Researcher: The target is the purine-binding chemotaxis protein CheW from a Desulfobacteraceae bacterium.

Target sequence: MNQKAFLIFSIDDLLYALSVMDVKHIIRSVAITPLSDAPDLMTGILNMGGSFIPVIDIRRQFNLSPKALQVSDRFIIADACGYTIAFIADTIEGVVELSREPLFGDLLPADIVSSTLFPDIEKFIVGVSQFNNRTVLIYDINTLFPEEEIRLATEALTTNQIEEPA

Starting minibinder: MRKLKDISYEELVRLAKEQGIKSNLTEEQFNKIVEENGDSDEVLYKDGNYVFFISYDEGILKFSQFELKQ

Modelled complex:
């Protein structure tokens, strides 16, 4: 795929990018409905106009510290591995054209590539670029999360009752 | 606070022109965006040929448009 338009978002002051082809919607922070016996990577359920979408814990996938949902957060709704999922970002920076350069040269600061900070952040990077003089890590949504975990989260919506808030 | 519902189509077209962009977003599409997303700060909208990103956050209107390659 040679799509050049990417959605840029942040988590813990690092910038990430996904192809707009894989992004369906961006919505503001809303309450997440918990699901009993949810798969490990699943935070809960988002109700989007009567459609239930699993919320996948991107912070856990990146081995980042847990963070409580903030009103300033955004949900990104995307197609991953043939399933519709959601995850939470701290900010949405915009949609821009990026060159999908492999991990080359001076586009990636040495300390981001280093294993001393967050080696799991470097996992599955498909390219690197810059946005406003900041490094952007480009991911493919179809490899970002384990497909088995996506499948399990989606199946949980069809086999378990959704817990109602009190 | 200003949300997407507070933007007029003329305002969006003017912003695009100032950025050097000839907007392909029609007024009908914009009205649909506002109807469905009016209380939001931003929207990503695709019509099969283009992706549009519209954000009205803290008084700053942003607009981006990209042609989707087939």
């Amino acid at each position: 795929m040679n799509q050049k338009a990417f959605l840029i978002f942040s988590i813990d002051d690092l910038l990430y990018a996904l192809s707009v082809m894989d992004v369906k919607h961006i919505i503001r922070s809303v309450a997440i409905t918990p699901l009993s016996d949810a798969p490990d990577l699943m935070t809960g359920i988002l109700n989007m106009g009567g459609s239930f979408i699993p919320v996948i814990d991107i912070r856990r996938q990146f081995n980042l510290s847990p963070k409580a949902l903030q009103v300033s957060d955004r949900f990104i709704i995307a197609d991953a591995c043939g399933y519709t999922i959601a995850f939470i970002a701290d900010t949405i920076e915009g949609v821009v054209e990026l060159s999908r350069e492999p991990l080359f040269g001076d586009l990636l600061p040495a300390d981001i590539v280093s294993s001393t900070l967050f080696p799991d952040i470097e996992k599955f990077i498909v390219g690197v670029s810059q946005f406003n003089n900041r490094t952007v890590l480009i991911y493919d949504i179809n490899t970002l999360f384990p497909e088995e975990e996506i499948r399990l989260a989606t199946e949980a919506l069809t086999t378990n009752q959704i817990e109602e808030p009190a | 606070m200003r949300k997407l519902k507070d933007i007029s189509y003329e305002e969006l077209v003017r912003l695009a022109k100032e950025q050097g962009i000839k907007s392909n977003l029609t007024e009908e599409q914009f009205n649909k965006i506002v109807e469905e997303n009016g209380d939001s700060d931003e929207v990503l909208y695709k019509d099969g040929n283009y992706v549009f990103f519209i954000s009205y956050d803290e008084g700053i209107l942003k607009f981006s448009q990209f042609e989707l390659k087939q």

Modeller: The structures and binding effects here, however plausible, are computed rather than measured.

Researcher: Take the binder swaps K46T and S64G. Both old residues hydrogen-bond to target backbone, K46 at V20 and V23, and S64 at V95. True or false: this mutant is predicted to bind better than the starting design, our baseline.

Modeller: False; predicted binding is far worse, so the baseline stays. No reliable bound structure emerges. Threonine is probably too short to replace lysine, and glycine has no hydroxyl, but either loss could be responsible.

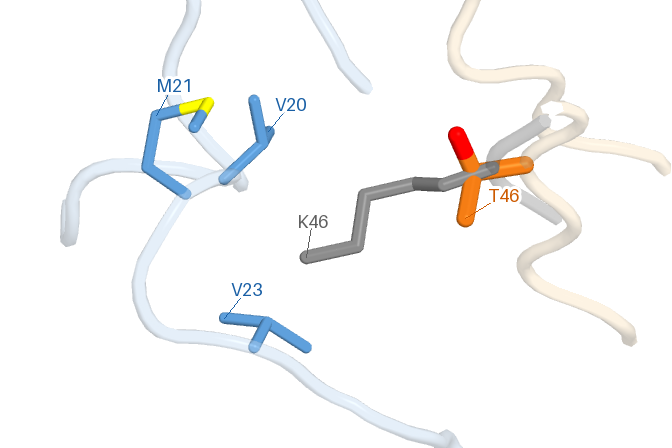
K46T beside target V20, M21 and V23, with the old side chain gray, the new one orange and target residues blue. Only one of the repeated predictions is pictured each time, with dashes for its possible hydrogen bonds; a bond that most other predictions lack is treated as absent in the text.

Researcher: In the binder's strands, L44 touches target V20 and I26, and F53 touches I92, G94 and V95. Is my colleague right that L44F with F53L should bind more poorly?

Modeller: Yes, it is predicted to, and neither swap is kept. F44 spreads onto target V23, K24 and V95, while L53 keeps the same partners. Contacts alone don't explain the decline; moving the aromatic bulk may spoil the fit.

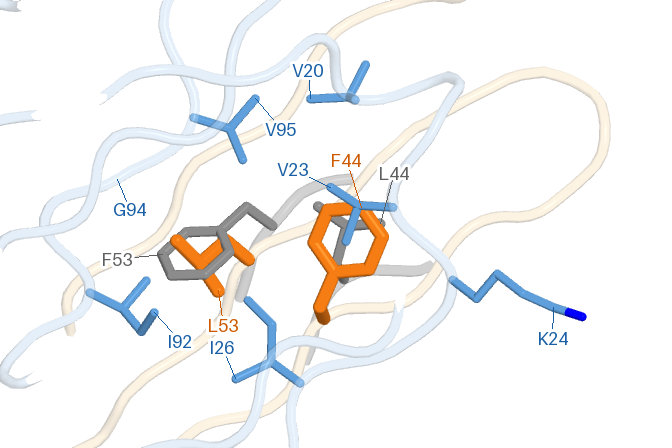
L44F and F53L with target V20, V23, K24, I26, I92, G94 and V95.

Researcher: Binder K3 sits near target R28, another positive charge. Binder E42 rests on target I26 and forms a salt bridge with R74. Judge K3L with E42H: does predicted binding drop?

Modeller: No, it climbs, and this mutant becomes the baseline. L3 only grazes R28, H42 lies against target I26 and I92, and binder L44 picks up V23. Relieving the repulsion or covering the isoleucines may outweigh the lost salt bridge.

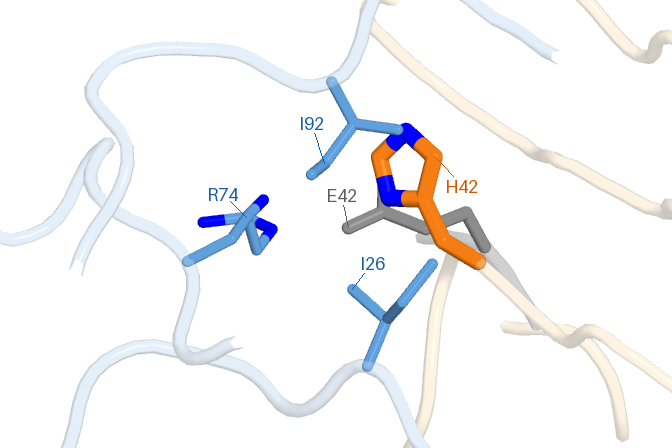
E42H with target I26, R74 and I92.

Researcher: D41, in a binder loop, also has a salt bridge to target R74. Does D41N leave predicted affinity intact?

Modeller: Yes, it is about the same, so D41 stays. N41 leans on target R28, and binder H42 now meets R74. The salt bridge seems dispensable, or these contacts compensate.

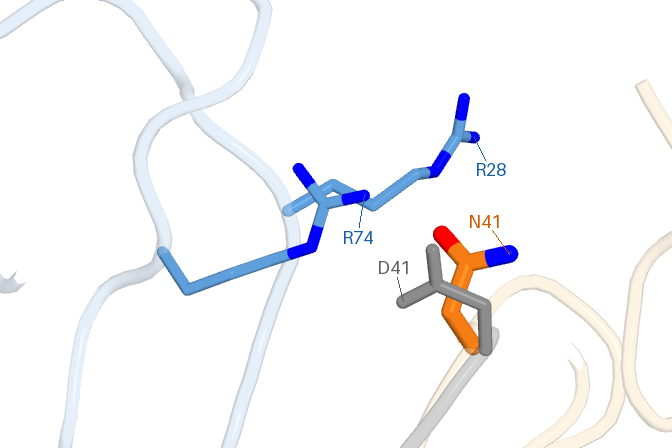
D41N with target R28 and R74.

Researcher: Binder H42 covers target I26 and I92, and L44 covers V20 and V23. True or false: H42Y with L44Q is expected to favor binding.

Modeller: False; it is expected to disfavor binding severely, and we keep neither. The mutant has no trustworthy placement on the target. A polar amide may suit those valines poorly, or tyrosine may crowd its site.

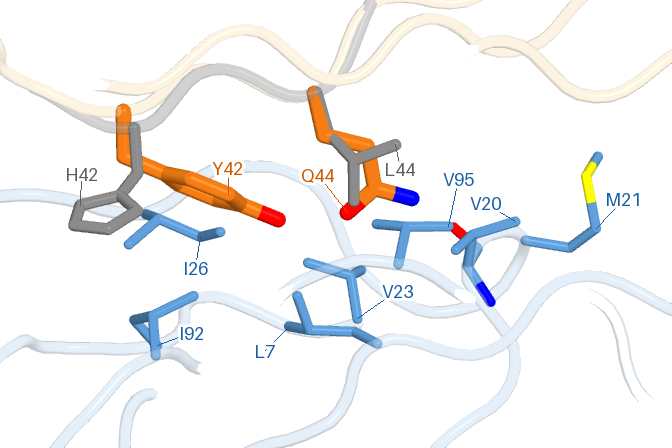
L44Q and H42Y laid onto the baseline's pose, with target L7, V20, M21, V23, I26, I92 and V95.

Researcher: Next are K46L and F66Y. Binder K46 bonds to target backbone, and F66 lies across target A5, V95, V96 and E97. My colleague expects weaker binding. Do the predictions agree?

Modeller: Yes, much weaker, so the baseline stands. L46 touches target M21, but its side chain cannot hydrogen-bond. Y66 keeps A5 and E97 and loses the valines, perhaps to accommodate its hydroxyl. Either change could be costly.

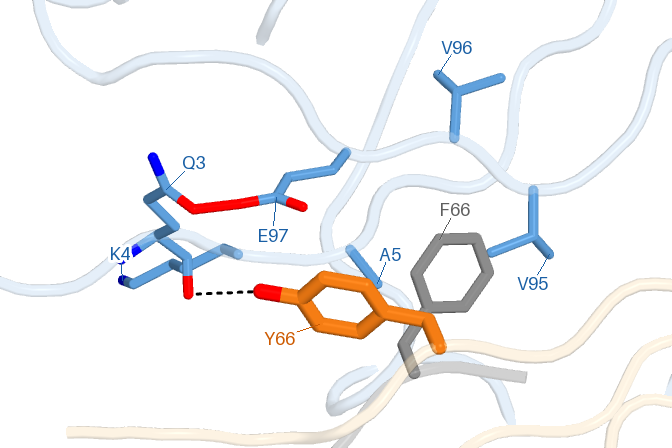
F66Y with target Q3, K4, A5, V95, V96 and E97.

Researcher: S40, in the binder's loop, just brushes target I26. Judge S40Q: does modelled binding fall?

Modeller: No, it rises, and Q40 joins the baseline. It rests on target I27 and hydrogen-bonds to the backbone of R28, while binder M1 settles against R28. The longer side chain probably reaches a strand that serine could hardly use.

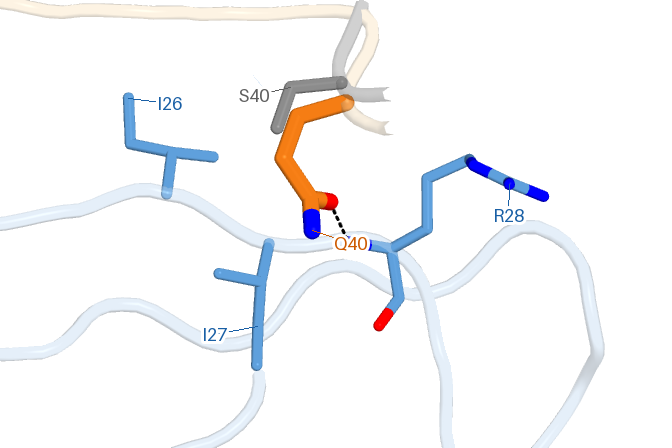
S40Q with target I26, I27 and R28.

Researcher: Does predicted affinity survive Q40V with H42F? That replaces the binder glutamine on target I27 and R28, and the histidine on I26 and I92.

Modeller: No, it drops steeply, and both are discarded. V40 touches R28 without the hydrogen bond, and F42 trades I92 for I27 and R74. Binder M1, L3 and D41 all stop resting on R28, suggesting a wider shift that I can't assign to one swap.

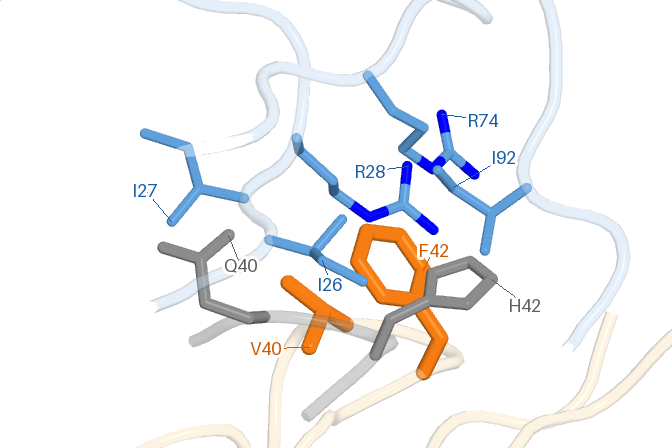
H42F and Q40V with target I26, I27, R28, R74 and I92.

Researcher: The binder's M1 leans on target R28. True or false: M1Y would improve computed binding.

Modeller: False; computed binding is essentially unaffected, and M1 stays. Y1 finds no lasting partner, so the methionine's contact probably contributes little.

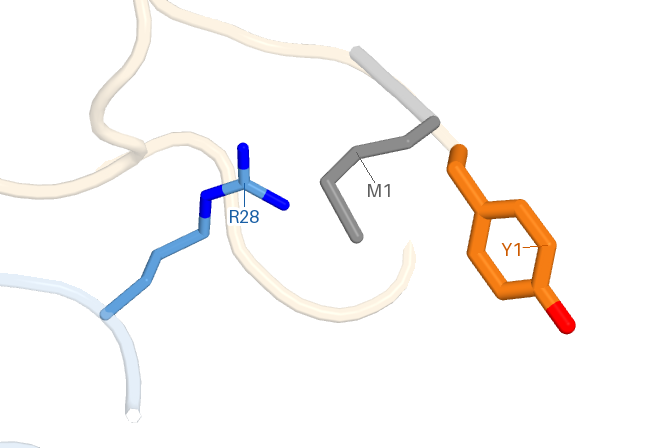
M1Y with target R28.

Researcher: Near the binder's other end, L68 touches target M21, and K69 has no stable contact. Is L68V with K69Q predicted to bind more poorly, as my colleague thinks?

Modeller: No, it is predicted to bind more strongly, and both swaps enter the baseline. V68 still meets M21, and Q69 reaches the target's M1. That new contact, the removed charge or valine's compact shape could each help.

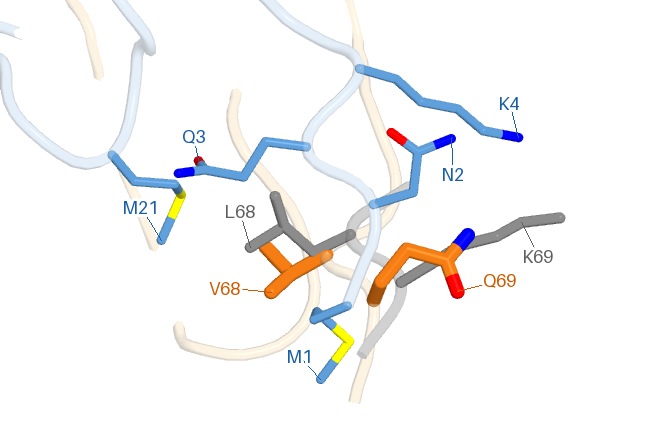
K69Q and L68V with target M1, N2, Q3, K4 and M21.

Researcher: Binder D41 rests on target R28 and pairs with R74, while binder V51 touches V20. Judge D41Q with V51I: does expected binding drop?

Modeller: No, it holds steady, leaving the baseline unchanged. Q41 hydrogen-bonds to R74, which binder H42 also touches, and I51 adds target Q3. Again, position 41 appears to manage without a charge.

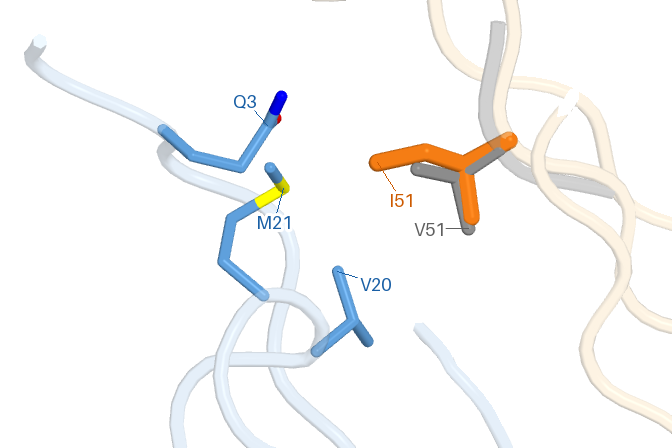
V51I with target Q3, V20 and M21.

Researcher: Binder K46 now bonds to the backbone of target V20, M21 and V23, and Q69 touches target M1. Does K46R with Q69S preserve predicted affinity?

Modeller: No, it declines, so we keep neither. R46 loses the bond to M21, and S69 has no lasting contact. Lysine's compact tip may fit among the backbone carbonyls better than arginine's flat one, though the serine could also be responsible.

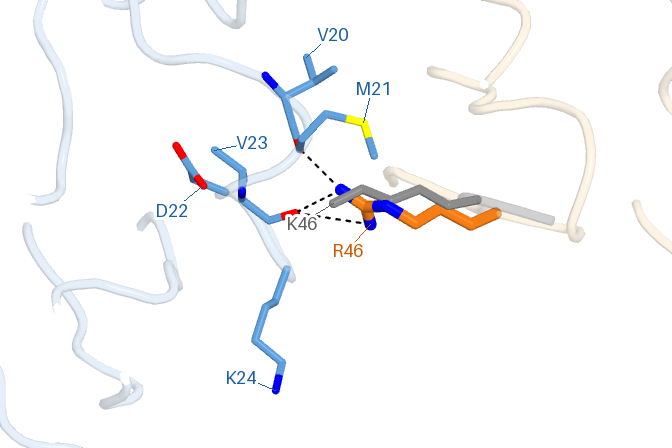
K46R with target V20, M21, D22, V23 and K24.

Researcher: Binder Q40 engages target I27 and R28, and D41 engages R28 and R74. True or false: Q40N with D41E is predicted to strengthen binding.

Modeller: False; the prediction is weaker binding, and the baseline remains. Both new residues keep the old interactions. Binder H42 gains R74 and binder M1 leaves R28, which hardly explains the result. Altered side-chain lengths may strain the loop.

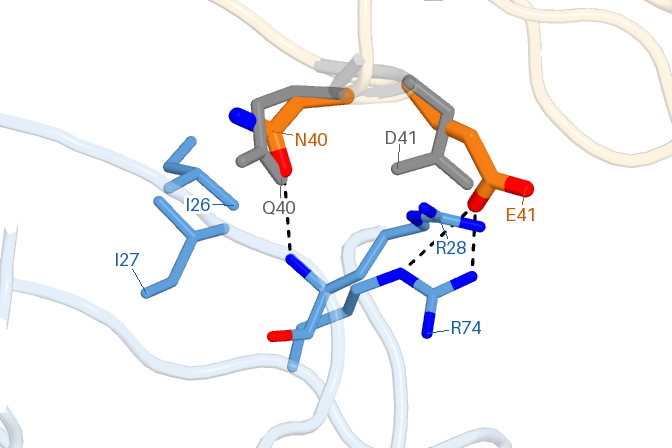
Q40N and D41E with target I26, I27, R28 and R74.

Researcher: Consider M1W with H42Y, replacing binder residues that touch target R28 and the I26 and I92 pair, respectively. My colleague suspects poorer binding. What is your view?

Modeller: The prediction supports your colleague, and neither is retained. W1 makes no steady contact, while Y42 keeps both isoleucines and adds R74. Since M1Y loses its contact harmlessly, I suspect the larger ring at 42, but this mutant doesn't isolate it.

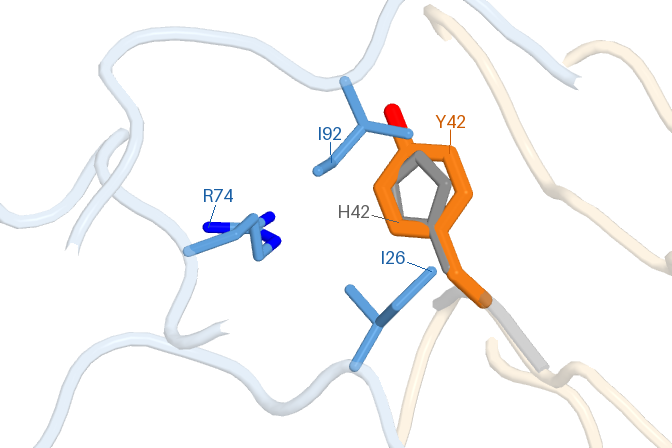
H42Y with target I26, R74 and I92.

Researcher: Binder F53 lies over target G94 and V95. Judge F53I: does predicted binding drop?

Modeller: Yes, sharply, so F53 stays. I53 touches only V95, although binder L44 gains I26. Glycine has no side chain, so a flat ring can probably lie close against the strand in a way branched isoleucine cannot.

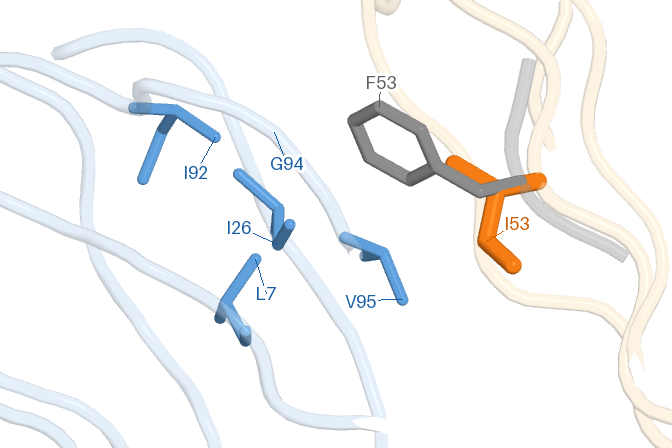
F53I with target L7, I26, I92, G94 and V95.

Researcher: Binder L44 sits on target V20 and V23. Does L44R leave modelled affinity intact?

Modeller: No, it falls, and leucine stays. R44 bonds to the backbone of target V20, M21 and V23, while binder K46 loses its bonds to V20 and V23. Arginine seems to displace the lysine, and it also brings positive charge near target K24.

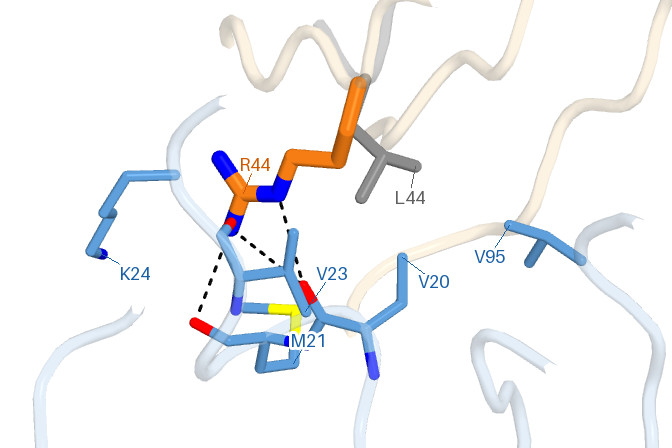
L44R with target V20, M21, V23, K24 and V95.

Researcher: Binder F53 covers target G94 and V95, and F66 covers A5 and V95 through E97. True or false: F53I with F66L is expected to favor binding.

Modeller: False; expected binding is far poorer, and neither is adopted. Both keep their partners, though binder L3 leaves R28, L44 leaves V20, and H42 and V51 gain R74 and V95, respectively. F53I is already very damaging alone, so leucine's effect at 66 is unclear.

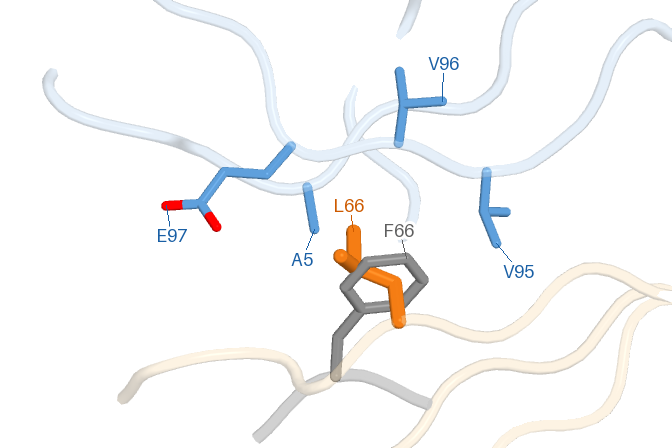
F66L with target A5, V95, V96 and E97.

Researcher: Which design is best overall?

Modeller: The one carrying K3L, S40Q, E42H, L68V and K69Q. Its interface is modelled with confidence, and it is predicted to bind far better than the start.

Final sequence: MRLLKDISYEELVRLAKEQGIKSNLTEEQFNKIVEENGDQDHVLYKDGNYVFFISYDEGILKFSQFEVQQ

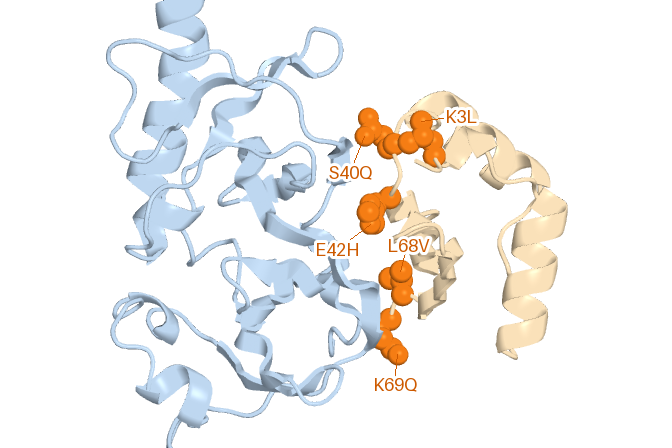
The final complex, with the target pale blue, the binder pale orange and side chains that differ from the start as orange spheres.

Researcher: What does this target want from a binder?

Modeller: The predictions favor nonpolar cover for its strands and hydrogen bonds to its exposed backbone. The clearest single-swap evidence supports binder F53 over target G94 and V95, glutamine at binder 40 reaching I27 and R28, and leucine rather than arginine at binder 44, on V20 and V23.

Paired swaps give less certain support to binder K46 against the backbone of target V20, M21 and V23, F66 across A5 and V95 through E97, and H42 on I26 and I92. They also favor uncharged L3 near target R28, and V68 and Q69 beside target M21 and M1. Binder positions 1, 41 and 51 tolerate some change.

The predictions argue against branched replacements for F53, larger rings at 42, and positive charge near target K24 or R28. Extra contacts and salt bridges to R74 appear to matter less than preserving the close fit and the backbone bonds.